# Pairing a strand with acyl-CoA thioester hydrolase

How do you recognize the edge of a β-sheet? Its backbone offers hydrogen bonds to almost any extended strand, so selectivity has to come from side chains that suit the surrounding surface. That is the problem posed by our target, a bacterial acyl-CoA thioester hydrolase, where an accessible strand runs beside a helix bearing aromatic rings.

Here is the target: MAHRFTCTERVQFSDTDMAGIVHFSNFFRYMERVEHAFFRSLGFSIVDPLEPGQERVGWPRVHASCDYMAPLRFEEEFECELIVEEVRSKVLRHLIRFWKKDGTLAAEGRITAACVRKDPTTGQMKAVAIPQRFVDKIEAAPPELLKRPEKIIPG

And here is the starting minibinder, 67 residues long: GVSYISTEMYFYYDDDGSLTKVIEVLRISFDGKDEIYANVYYTDDDGEEREIYLQVTEDELEEIINS

Modelled complex:
Amino acid sequence: MAHRFTCTERVQFSDTDMAGIVHFSNFFRYMERVEHAFFRSLGFSIVDPLEPGQERVGWPRVHASCDYMAPLRFEEEFECELIVEEVRSKVLRHLIRFWKKDGTLAAEGRITAACVRKDPTTGQMKAVAIPQRFVDKIEAAPPELLKRPEKIIPG
Amino acid sequence: GVSYISTEMYFYYDDDGSLTKVIEVLRISFDGKDEIYANVYYTDDDGEEREIYLQVTEDELEEIINS
């Protein structure tokens, strides 16, 4: 059962404005990549063959948010920390923190994704219960991990 | 000065799973004054992508989100 995932990223030139600072809109793209990396770390992919009796589901985002505390700059390496905030019957919610190397919290965001299935006959998308194969591997984090950290002394 | 900046995004899909509207919300607090801006992206009846930029109150934002 997993409730936390981390990876390292580096700011690309295309992520930044003329001052070399990441434009806040790119944080949603970072969060999407971290979410996909989390699923991949659990063995899930949209292209992998399914076992007999399993149905393919999608995870469209229905809401995202991000609070910005400190800038990320061109060429800077940073840590992405994904914490599973909530597992509902048809919905996953992730908390994602972006940490500078010196321990500063640069941003903290959330993604809410609904579990959906496409009816192969009608093409309609319906919200469905999260398949057991995900429920067996994903758990909500302990509540103490969800509390935003206190200000960290810059190094 | 600015005391915080945050963004939110709301994603809307039609029955076939196509993304039809996105609302991007920017909240800024400056010198104790809170401002809310919404960019609404949608596809019109002619298939053209459109963008509307608004400064809104909380009540107006709630109305837009739930429309």

Every structure and every change in binding that follows is a computational prediction, unconfirmed by measurement.

At the start, the binder's first strand pairs with the target's backbone: binder Ile5, Thr7, Met9 and Phe11 hydrogen-bond to target Tyr68, Cys66, Ala64 and Val62, respectively. Farther along, binder Tyr13 meets target Pro60 and Arg61, and binder Asp15 reaches target Met125. A script chooses the mutations, and each mutant is built on, and compared with, the best design so far, which I call the incumbent.

## Along the paired strand

Carrying I5M+S29R, the binder forms a predicted interaction with the target that roughly matches the incumbent's. Met5 keeps isoleucine's backbone hydrogen bonding and packing with target Tyr68, and its longer, flexible side chain also reaches target Phe24. Position 29, on the binder's second strand, makes no lasting contact as serine or arginine. The added contact brings no evident net benefit here, and we keep the starting design.

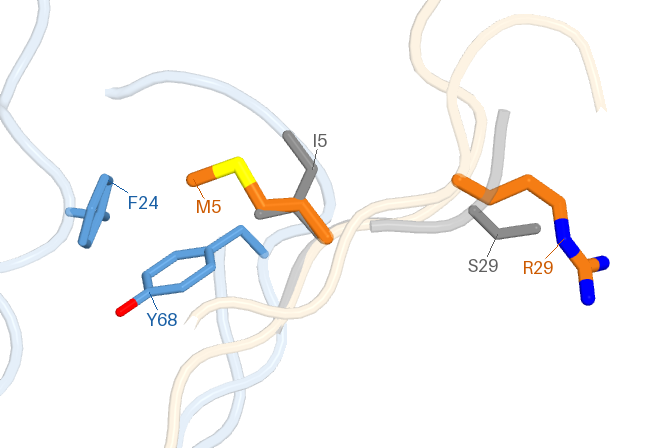
I5M+S29R near target Phe24 and Tyr68, with old side chains in gray, new ones in orange and target residues in blue. These views use one predicted model apiece and draw its polar contacts as dashes; some don't hold up in repeat predictions, and the text doesn't count them.

When F11Y+Y13M+D16H+E24K is modeled, the complex is strongly destabilized. In the incumbent, Phe11 lies against target Arg61, Val62 and His63, while Tyr13 rests on target Pro60 and hydrogen-bonds to the Arg61 backbone. Binder Asp16 and Glu24 only graze the target. Adding a hydroxyl to one ring and removing the other ring could upset that fit, but the mutant has no reliable placement in which to check.

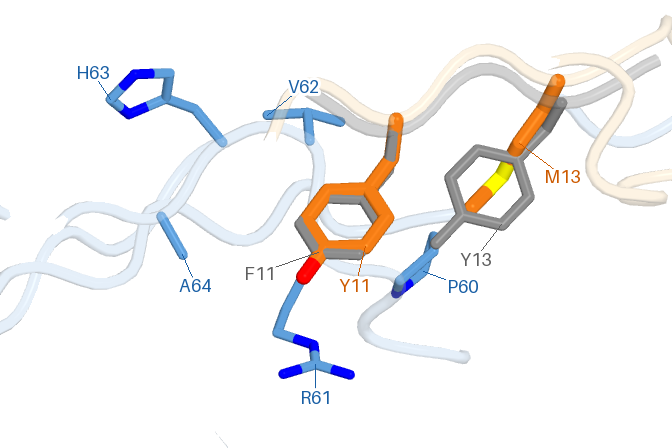
F11Y+Y13M beside the target stretch from Pro60 to Ala64.

E8Y+M9L+F11W+Y13K is expected to leave the binder holding the target far less tightly. All these mutations lie on the pairing strand, where Glu8 hydrogen-bonds to target His63 and Met9 touches target Phe28. The aromatic pair changes again, to a bulkier ring at 11 and a flexible cation at 13. No convincing complex emerges, so we cannot single out a culprit.

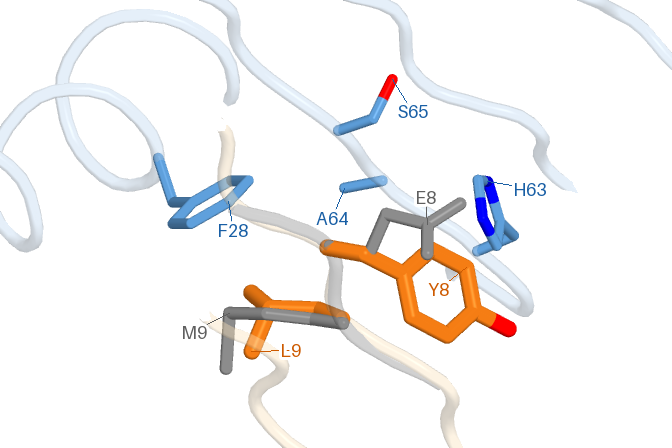
E8Y+M9L laid onto the incumbent's pose, with target Phe28, His63, Ala64 and Ser65.

Carrying F11N+Y13N+D15E+G17A, the binder is severely impaired in predicted binding relative to the incumbent. Small, polar asparagines would offer little of the packing surface that the rings supply. The other mutations alter the binder loop, where Asp15 bonds to the backbone of target Met125 and Gly17 brushes that same residue. Lost aromatic packing is a plausible cause, though the mutant's position on the target is uncertain.

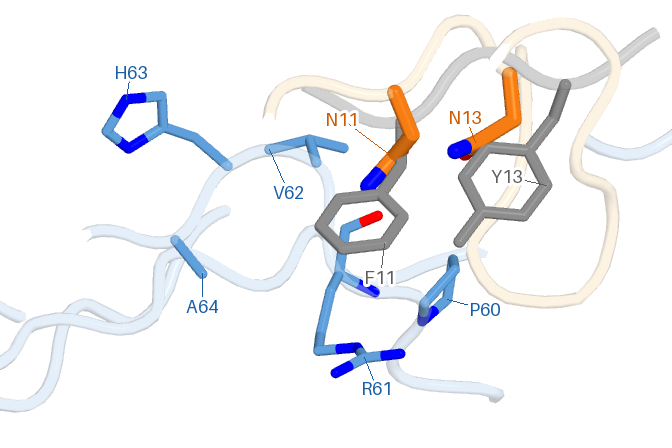
F11N+Y13N superimposed on the incumbent's pose, beside target Pro60 through Ala64.

## Facing the target's helix

With T7A+M9L, the binder forms a stronger predicted interaction than the incumbent does. Ala7 gives up threonine's hydrogen bond to target Tyr68, but still touches Tyr68 and Phe28 and now meets target Phe24. Leu9, like methionine, lies against target Phe28. From the binder's second strand, Glu24 and Leu26 also settle against target Phe24, while Phe11 loses its backbone bond to target Val62.

My inference is that a small, nonpolar residue at 7 lets the binder's sheet sit closer to the rings, although neither mutation is tested alone. This mutant becomes the incumbent.

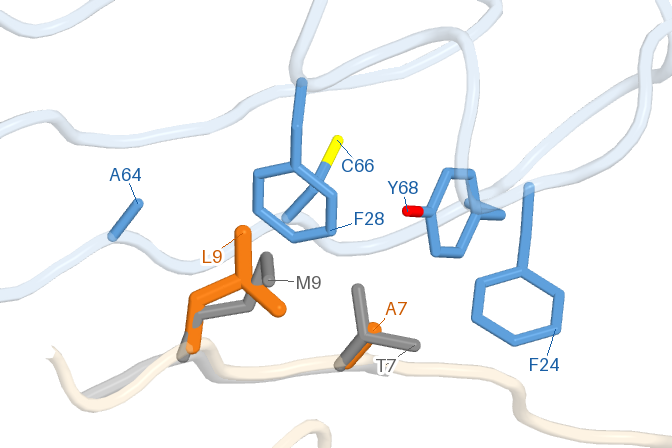
T7A+M9L among target Phe24, Phe28, Ala64, Cys66 and Tyr68.

When we model L9V+E24K, the complex is greatly destabilized. Val9 still touches target Phe28 and pairs with Ala64, but Lys24 loses glutamate's contact with target Phe24. The shorter valine may also fill its space less well. Notice that the backbone bond from binder Phe11 to target Val62 returns without rescuing the mutant.

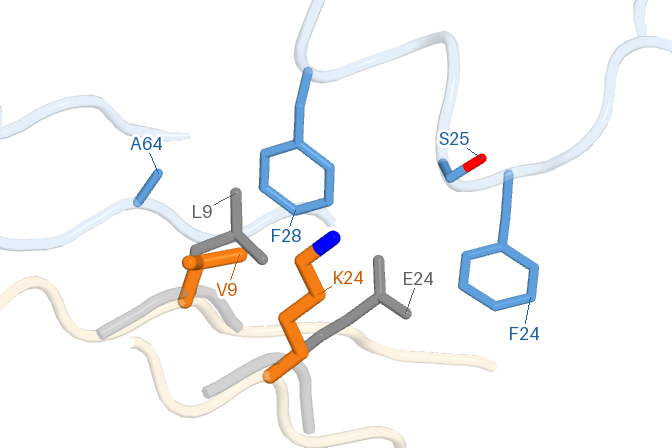
L9V+E24K with target Phe24, Ser25, Phe28 and Ala64.

By prediction, S6D+F11Y+D15E+E24G leaves the binder much less tightly bound. Asp6 would put a negative charge beside target Asp67, and Gly24 has no side chain to lay against target Phe24. The binder residues facing target His63 and Met125, at 11 and 15, change too. With no dependable structure for this complex, all remain suspects.

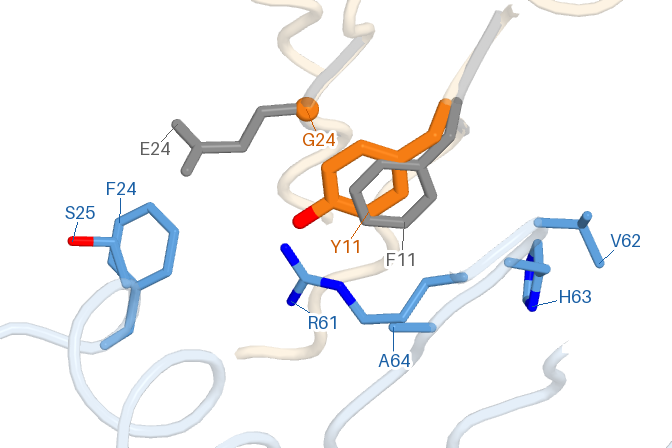
F11Y+E24G placed on the incumbent's pose, near target Phe24, Ser25 and Arg61 through Ala64.

Carrying L9K+E24D, the binder is impaired in computed binding. Lys9 preserves the contact with target Phe28, presumably through its methylene groups, but brings a charge to a hydrophobic spot. Asp24 keeps glutamate's charge yet loses contact with target Phe24, which suggests that reach matters for that contact. Binder Phe11 again regains its backbone bond.

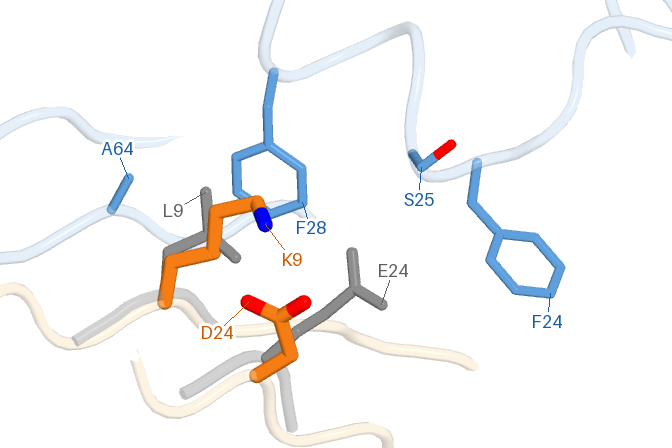
L9K+E24D beside target Phe24, Ser25, Phe28 and Ala64.

With S6D+L9A+Y13W+E24F, the modeled interaction is far weaker than the incumbent's. Here we do see binder Asp6 close to the like charge of target Asp67. Ala9 still touches target Phe28, with less surface to offer, and the binder's new phenylalanine at 24 meets target Phe28 instead of target Phe24. Trp13 reproduces tyrosine's contacts. Repulsion and poorer packing could both contribute.

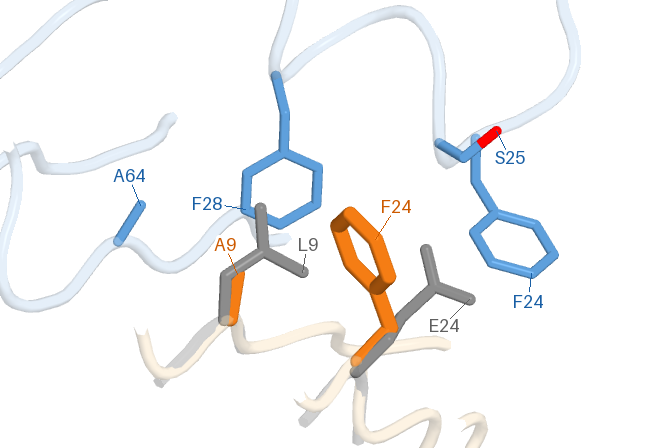
L9A+E24F facing target Phe24, Ser25, Phe28 and Ala64.

Modeling A7K+E24F gives a sharply destabilized complex, with no trustworthy binding geometry. In the incumbent, Ala7 nestles among target Phe24, Phe28 and Tyr68, where a long, charged lysine would probably be hard to bury. Binder Glu24 is replaced as well, so lysine cannot take all the blame.

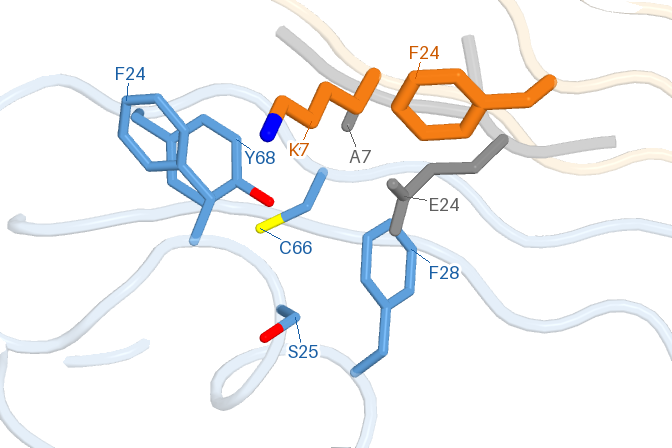
A7K+E24F overlaid on the incumbent's pose, with target Phe24, Phe28 and Tyr68 among the residues drawn.

## Both faces of the pairing strand

I5M+Y12E is predicted to leave the binder holding the target more tightly. Met5 again adds target Phe24 to its contact with Tyr68, while binder position 12 has no persistent contact before or after. Recall that I5M makes no clear difference alongside S29R in the starting design. Perhaps methionine pays off once Ala7 and Leu9 are present, or perhaps Glu12 helps indirectly. Both mutations go forward in the new incumbent.

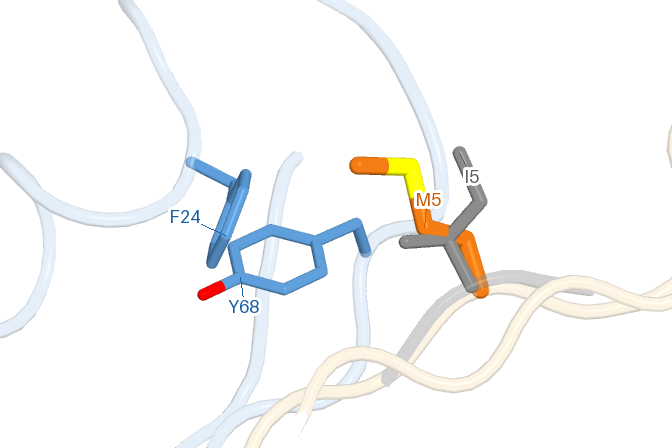
I5M next to target Phe24 and Tyr68.

Carrying V2I+L9Q, the binder falls below this incumbent in predicted binding. Position 2, in a binder loop, makes no stable contact either way. Gln9 retains leucine's contacts with target Phe28 and Ala64, so the contacts alone do not explain the loss. A likely cost is drawing a polar amide out of water to lie against a ring.

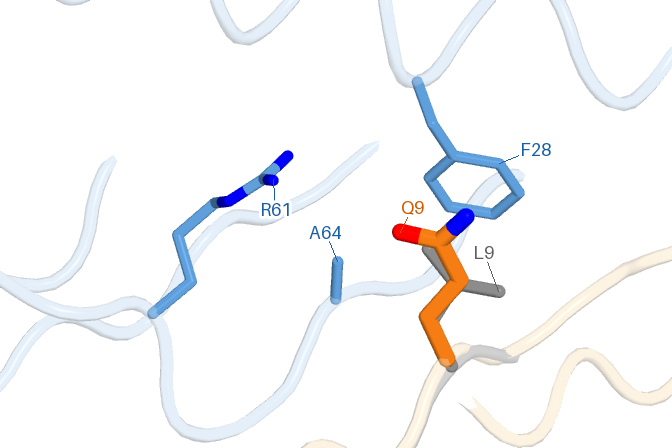
L9Q with target Phe28, Arg61 and Ala64.

With M5I+Y10S, the computed interaction is much weaker than the incumbent's. Returning to Ile5 gives up the contact with target Phe24. On the strand's other face, Tyr10 lies against target His63, which serine scarcely reaches. Packing thus shrinks on both faces, and the recovered backbone bond at binder Phe11 evidently does not compensate.

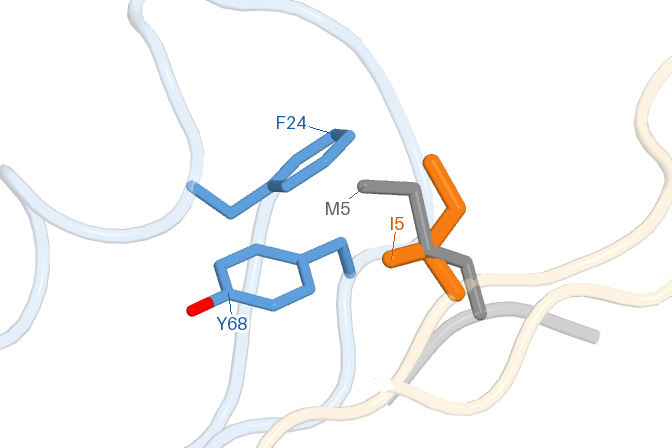
M5I beside target Phe24 and Tyr68.

## The contact strand and the sheet behind it

When Y10F+T20K+R50H+Y53H is modeled, the complex is stabilized. Phe10 keeps the packing against target His63, so that contact does not need tyrosine's hydroxyl. Position 20 on the binder's second strand, and 50 and 53 on its fourth, have no sustained contact before or after. The contacts do not reveal the source of the gain, and the whole set passes into the new incumbent.

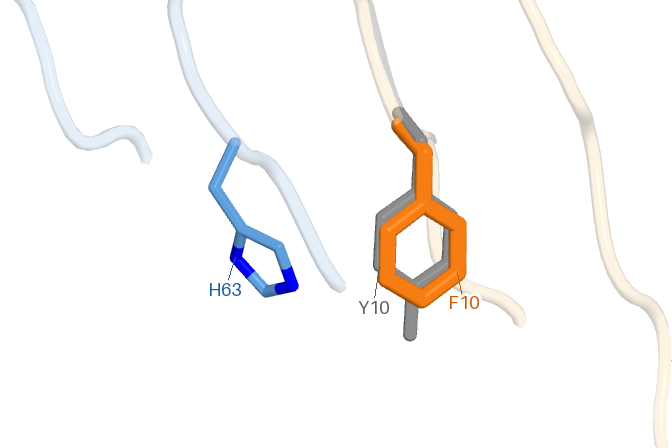
Y10F against target His63.

K21R+I52E is expected to leave the binder less tightly bound. Neither position, on the binder's second and fourth strands respectively, engages the target steadily in either design. Swapping a strand-favoring isoleucine for glutamate might unsettle the binder's own sheet, but that is conjecture.

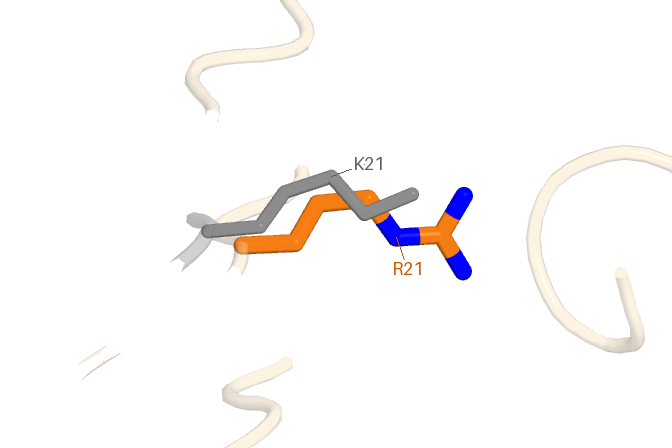
K21R, with no target residue near enough to draw.

Carrying A7L+L9R, the binder is impaired in modeled binding relative to the incumbent. Leu7 keeps alanine's contacts and adds target Ser25. Arg9 still lies on target Phe28 and bonds to the Ala64 backbone, but lacks the packing against Ala64 that Leu9 has in this incumbent. Binder Glu8 gains contact with target Ser65 and Phe11 recovers its backbone bond, while Glu24 leaves target Phe24. Bulk at 7 or charge at 9 may outweigh the new contacts.

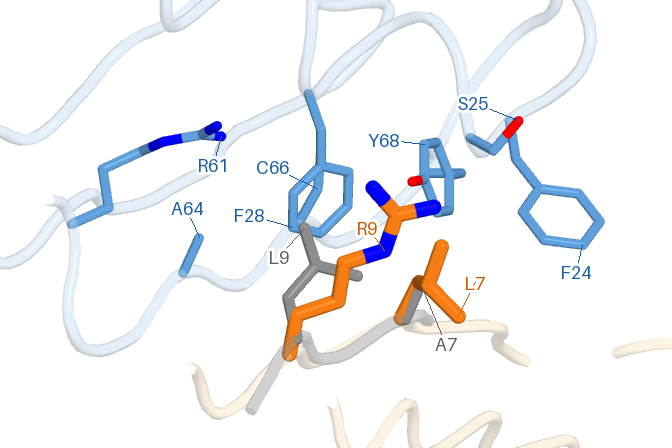
A7L+L9R among target residues including Phe24, Ser25, Phe28, Ala64 and Tyr68.

## What the site asks of a binder

The best design overall carries I5M+T7A+M9L+Y10F+Y12E+T20K+R50H+Y53H, and its predicted binding is far better than that of the start, with a confidently modeled interface.

Its sequence is: GVSYMSAELFFEYDDDGSLKKVIEVLRISFDGKDEIYANVYYTDDDGEEHEIHLQVTEDELEEIINS

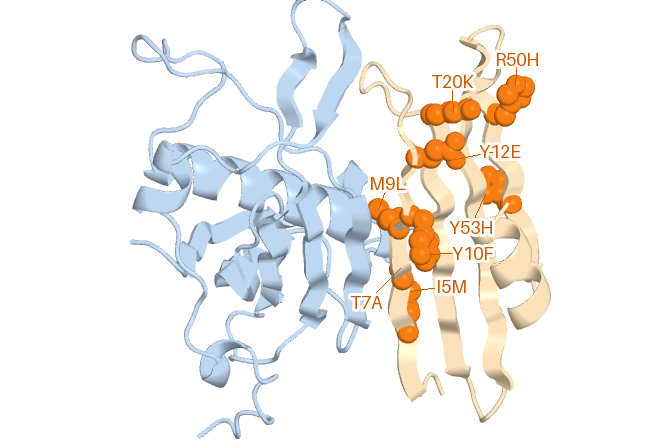
The whole final complex, with the target in pale blue, the binder in pale orange and side chains that differ from the start as orange spheres.

The predictions favor a strand whose positions 5, 7 and 9 pair with the backbone of target Tyr68, Cys66 and Ala64 while fitting nonpolar side chains against target Phe24, Phe28 and Tyr68. The preferred combination is a long, flexible methionine at 5, a small alanine at 7 and leucine at 9, with binder Glu24 and Leu26 covering target Phe24 from the next strand. Farther along, the favored designs keep Glu8 and an aromatic ring at 10 against target His63, Phe11 and Tyr13 along target Pro60 to His63, and the backbone of Asp15 paired with target Met125.

Because the mutations arrive in groups, the cautions are inferences too. The predictions disfavor mutants with bulk or charge at binder position 7, smaller or polar residues at 9, serine at 10, an acid at 6 beside target Asp67, or replacements for Phe11, Tyr13 and Glu24. They also tolerate losing the backbone bond to target Val62, so what they appear to favor most is a close side-chain fit around the target's aromatic rings, even at some cost in strand pairing.